# Side-chain changes in a minibinder against a *Hymenobacter* STAS/SEC14 domain-containing protein

Target sequence: MELQLLHETPNLAVFFDPANQWLFVDWRGDLTLALVQDNCVAVAQYLMDARYARILNSNVGVTSMAPNVPAWLAREFLPYLRLVDVQQVAWVHSPNLRVKCYTDTVLHGSDAPSVHVFDDLESAVTWLRTTYRLPVFSVGAMAA

Starting binder: MPDLADPSFLQAAALLRRIFTSDLETPRFTPDDYALIREAFRNPKARRALREFLREFAEFRRRR

All structures and binding effects described here are computed, and none has been measured.

## R64->H

R64->H leaves predicted binding essentially unchanged. Neither arginine nor histidine keeps a steady hold on the target from the binder's last position, so the starting design is retained.

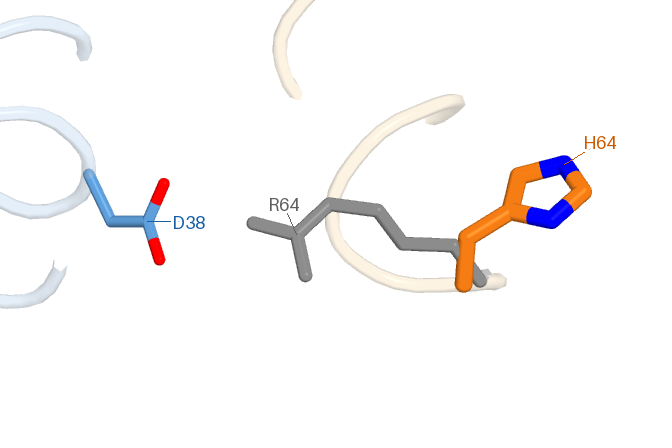
R64->H near target D38, with the old side chain gray, the new one orange and target residues blue. Dashes in these pictures mark polar contacts in a single prediction; a bond that most other predictions lack is treated as absent in the text.

## F20->Q + A58->Y + R61->Q

F20->Q + A58->Y + R61->Q comes out far behind in the prediction, with no reliable bound structure. Binder F20, in helix 1, originally rests against target C40, V41, A44, W72 and F77, a hydrophobic patch that probably suits glutamine poorly. The mutant also adds bulk beside target V41 and removes the charge paired with target D38, so no single cause can be assigned.

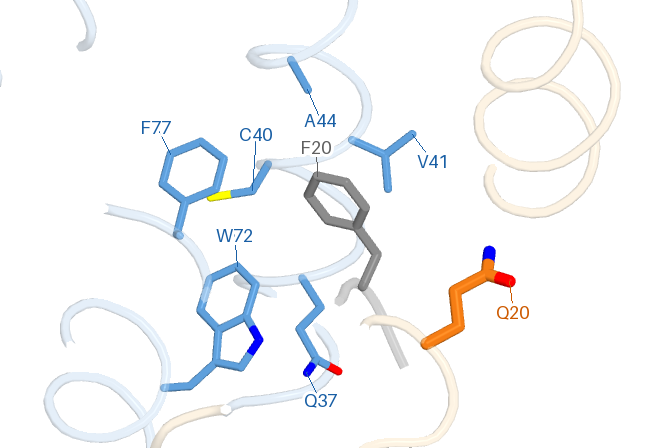
F20->Q, laid onto the earlier design's pose, among target C40, V41, A44, W72 and F77.

## S22->G + L54->V + R61->K

S22->G + L54->V + R61->K comes out level in the prediction and is not kept. Glycine gives up the loop's backbone hydrogen bond to target Q37. In helix 3, valine still touches target A44 and Q45 but no longer M48, while lysine preserves the salt bridge to target D38. A new salt bridge between binder R18 and target E76 may offset the losses.

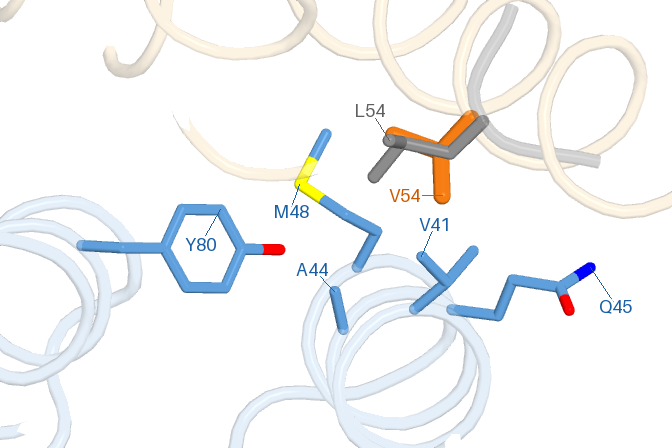
L54->V beside target A44, Q45 and M48.

## I19->M

I19->M is predicted to strengthen binding greatly, and this mutant becomes the best design so far. The helix 1 residue keeps its backbone hydrogen bond to target W72, but its packing shifts from target E76 to Y80. Flexible, unbranched methionine plausibly fits the aromatic ring better than isoleucine can. Binder F20 now also reaches target Y80, and binder S22 hydrogen-bonds to target W72.

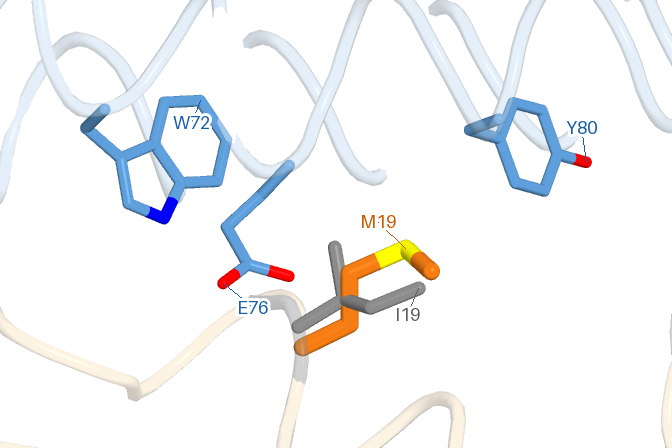
I19->M with target W72, E76 and Y80.

## L24->F + L54->H + A58->V

L24->F + L54->H + A58->V is predicted to bind far worse, and its placement on the target is uncertain. Binder L54 had lain against target V41, A44, Q45 and M48, and binder A58 against target V41 and A42. Polar histidine or bulkier valine may disturb this close fit, although the larger loop residue near target A71 could also contribute.

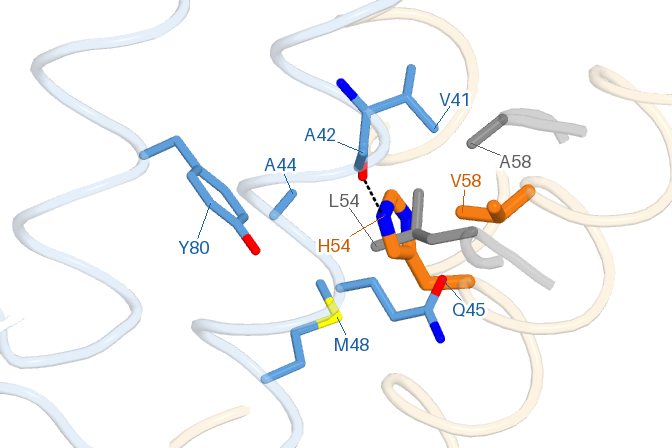
L54->H and A58->V facing target V41, A42, A44, Q45 and M48.

## F29->S + L50->V + A58->S

F29->S + L50->V + A58->S comes out behind in the prediction. Binder S29 gains hydrogen bonding to target E76, binder V50 settles against target M48, and binder S58 retains alanine's contacts with target V41 and A42. These apparent gains do not explain the decline. A hydroxyl in nonpolar surroundings, or lost packing within the binder, might outweigh them.

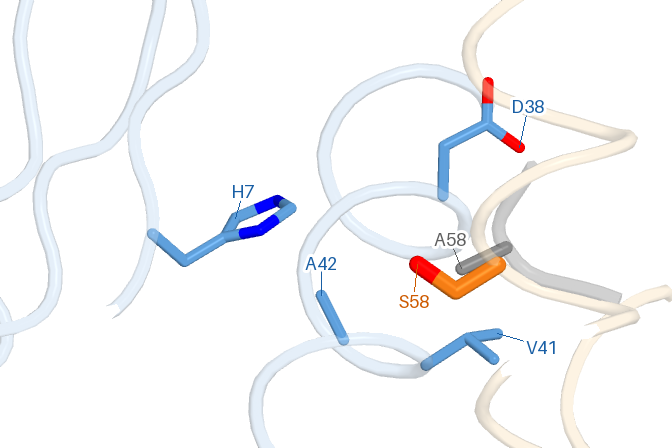
A58->S near target D38, V41 and A42.

## S22->A

S22->A makes little difference to predicted binding, and serine stays. Alanine keeps the loop's backbone hydrogen bond to target Q37 and trades the hydrogen bond to target W72 for packing on E76. The hydroxyl therefore seems dispensable.

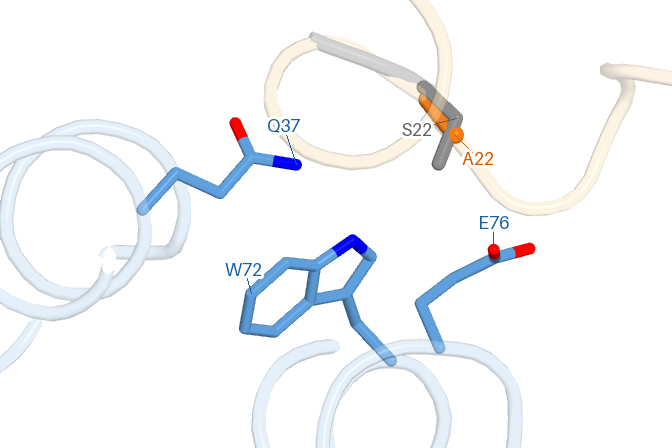
S22->A with target Q37, W72 and E76.

## I37->V

I37->V is predicted to weaken binding. Both side chains touch target L83 from helix 2, but valine is a carbon shorter and probably covers it less fully. Contacts shift elsewhere too, with binder F20 leaving target Y80 and binder R55 leaving target Q45.

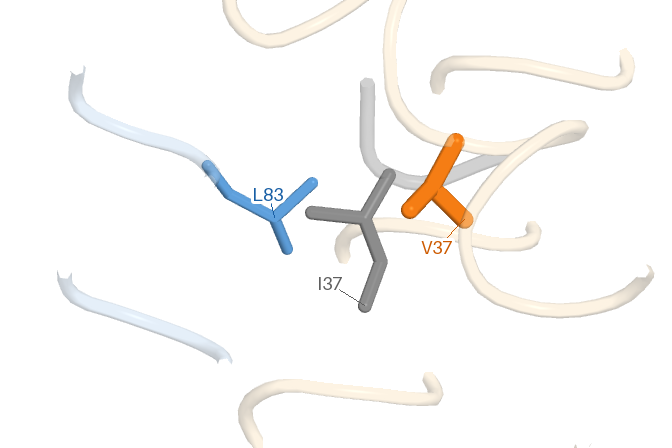
I37->V against target L83.

## D23->T

With D23->T, predicted binding holds steady, and the mutation is not adopted. Either loop residue only grazes target R75, suggesting that aspartate's negative charge contributes little.

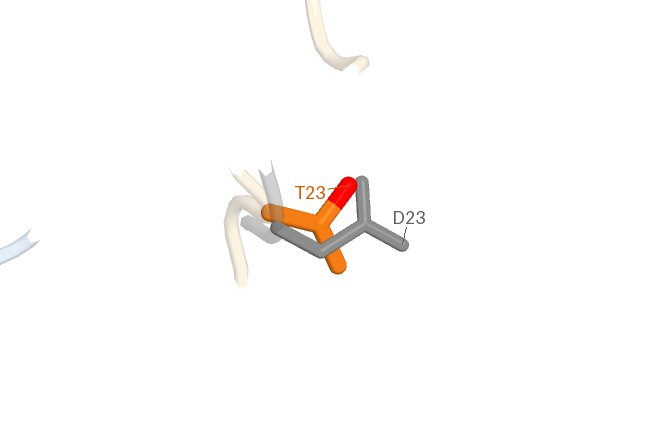
D23->T, with no target residue close enough to be drawn.

## R51->H

R51->H is predicted to bind about as well as the best design so far, which keeps its arginine. This helix 3 position loses its salt bridge to target D49 but still touches target M48. Histidine forms hydrogen bonds with the side chain and backbone of target Q45, which may compensate.

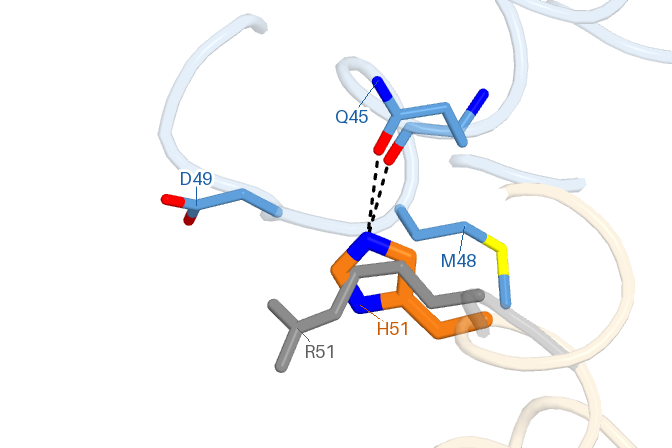
R51->H with target Q45, M48 and D49.

## F20->Y

F20->Y is predicted to weaken binding severely, leaving no dependable model of the complex. The only addition is a hydroxyl on a ring enclosed by target C40, V41, A44, W72, F77 and Y80. The pocket probably lacks either the room or a hydrogen-bonding partner for it.

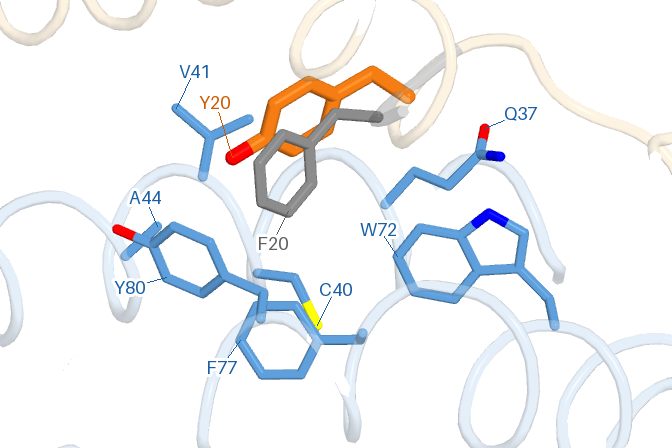
F20->Y among target C40, V41, A44, W72, F77 and Y80.

## S22->V + R51->K + R61->W

S22->V + R51->K + R61->W falls far behind in the prediction and yields no trustworthy binding arrangement. Lysine could in principle still pair with target D49, but tryptophan cannot form a salt bridge with target D38, and branched valine may crowd the loop near target Q37. Their effects cannot be separated.

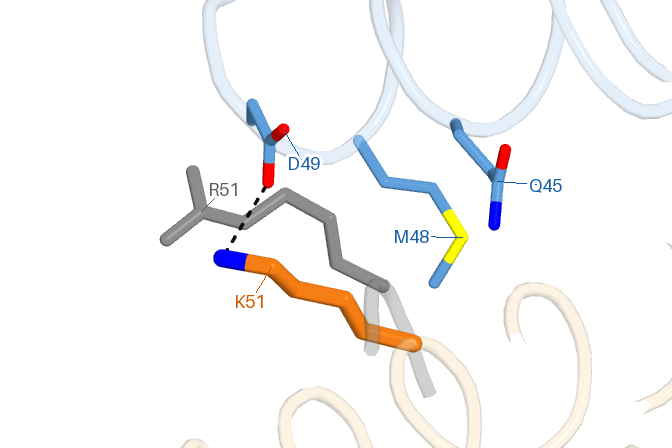
R51->K near target Q45, M48 and D49.

## R61->H

R61->H is predicted to bind worse. Histidine still touches target D38, but a hydrogen bond replaces the salt bridge. Since lysine was tolerated in an earlier combination, a long, positively charged side chain appears to suit this end of helix 3.

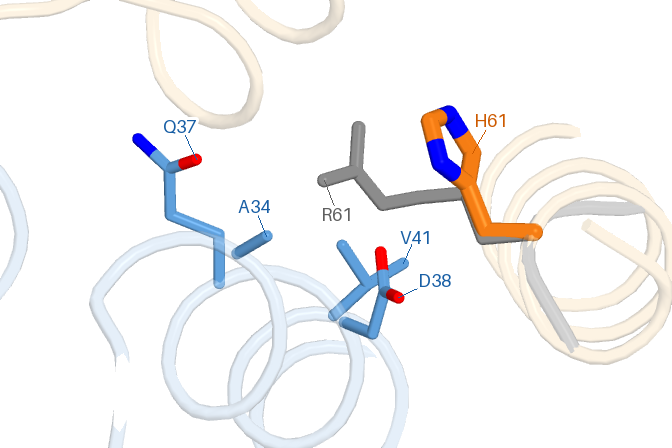
R61->H beside target Q37, D38 and V41.

## R47->L

R47->L comes out behind in the prediction. In helix 3, arginine both lies against target M48 and hydrogen-bonds to its backbone. Leucine keeps only the packing, so the missing polar anchor is a likely cause.

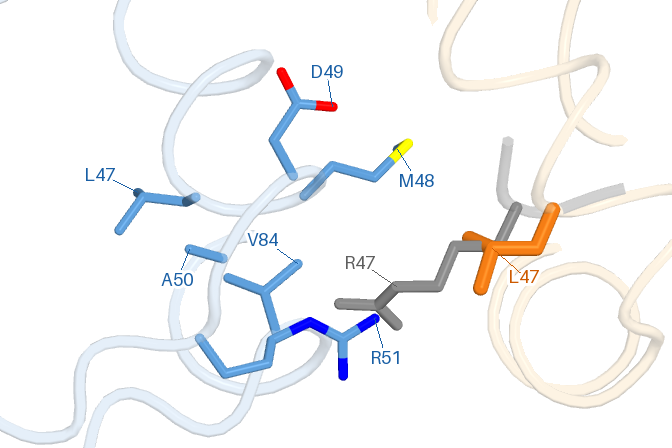
R47->L near target L47, M48 and D49.

## R51->Y

R51->Y is predicted to bind far worse. Tyrosine touches target Q45 and D49 but loses both the salt bridge and the packing on target M48. Histidine also lacked the salt bridge, without penalty, so the likelier problem is a larger ring that supplies no replacement hydrogen bonds.

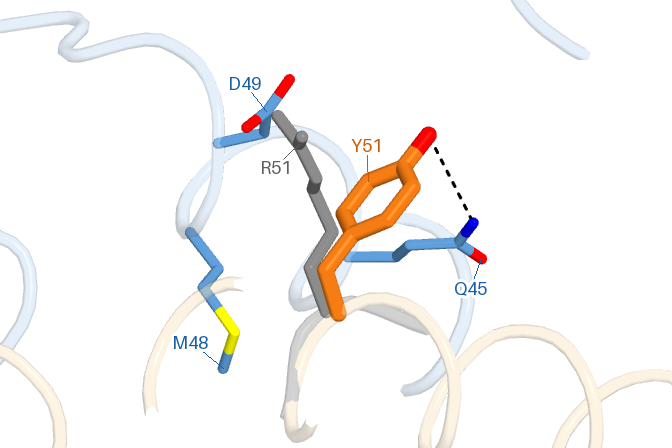
R51->Y with target Q45, M48 and D49.

## T21->S + L24->A + A46->L

T21->S + L24->A + A46->L comes out ahead in the prediction and becomes the best design so far, retaining M19. Binder residue 21 still only brushes target Q37, and binder residue 46 has no lasting target contact. Alanine drops leucine's packing on target A71 but keeps the loop's backbone hydrogen bond to target R75. Binder R61 newly touches target Q37. These contacts do not clearly explain the gain, and no one mutation can be credited.

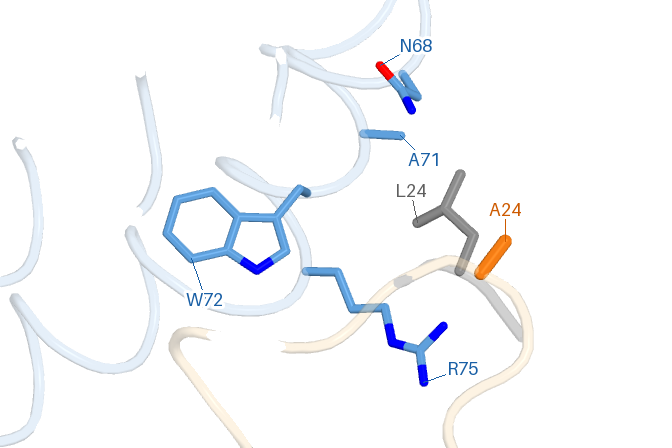
L24->A near target A71, W72 and R75.

## F20->W + R38->Y + R55->K

F20->W + R38->Y + R55->K is predicted to weaken binding sharply. Tryptophan occupies the same pocket and hydrogen-bonds to the backbone of target Q37, but binder S22 loses its bonds to target Q37 and W72, and binder A24 its bond to target R75. The larger ring may displace the loop. However, binder K55 also largely withdraws from target Q45, while binder Y38 keeps contact with target L83, so tryptophan's share is uncertain.

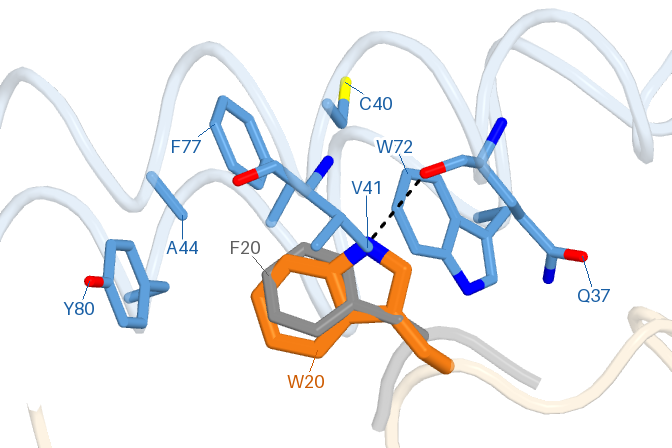
F20->W among target Q37, C40, V41, W72, F77 and Y80.

## The final design and what the target favors

The best design overall carries I19->M + T21->S + L24->A + A46->L. It is predicted to bind far better than the starting design, with a confidently modelled interface.

Final binder: MPDLADPSFLQAAALLRRMFSSDAETPRFTPDDYALIREAFRNPKLRRALREFLREFAEFRRRR

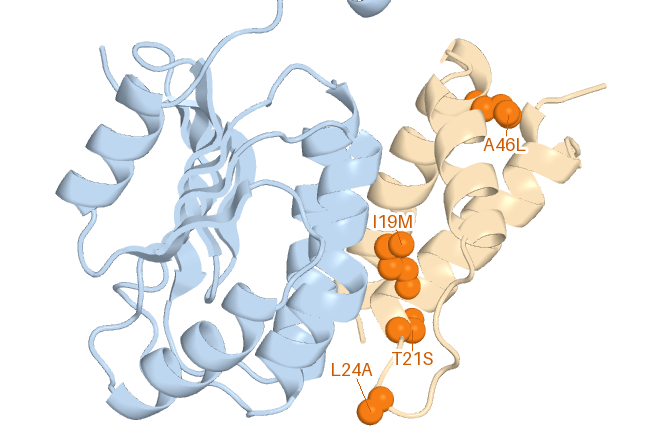
The final complex, with the target pale blue, the binder pale orange and side chains that differ from the start as orange spheres.

The predictions favor a closely fitted hydrophobic center. Binder position 20 suits phenylalanine, in the pocket formed by target C40, V41, A44, W72, F77 and Y80, and position 19 suits methionine, against target Y80. In helix 2, isoleucine is preferred to valine at position 37, over target L83. Binder F41, left unmutated, covers target M48, Y80, L83 and V84. Along helix 3, binder L54 and A58 continue the packing near target A44 and V41, and every combination that altered A58 fell behind.

Around this center, the predictions favor polar anchors: a positive charge at binder position 61 for target D38, arginine at 47 for the backbone of target M48, and arginine or histidine at 51 for target D49 or Q45, respectively. The binder's loop holds target Q37 and R75 mainly through its backbone and accommodates small side chains at 22 and 24.

The changes to avoid, on these predictions, are a polar or larger side chain at binder position 20, tyrosine at 51, a shorter side chain at 37, and loss of the anchors at 47 and 61.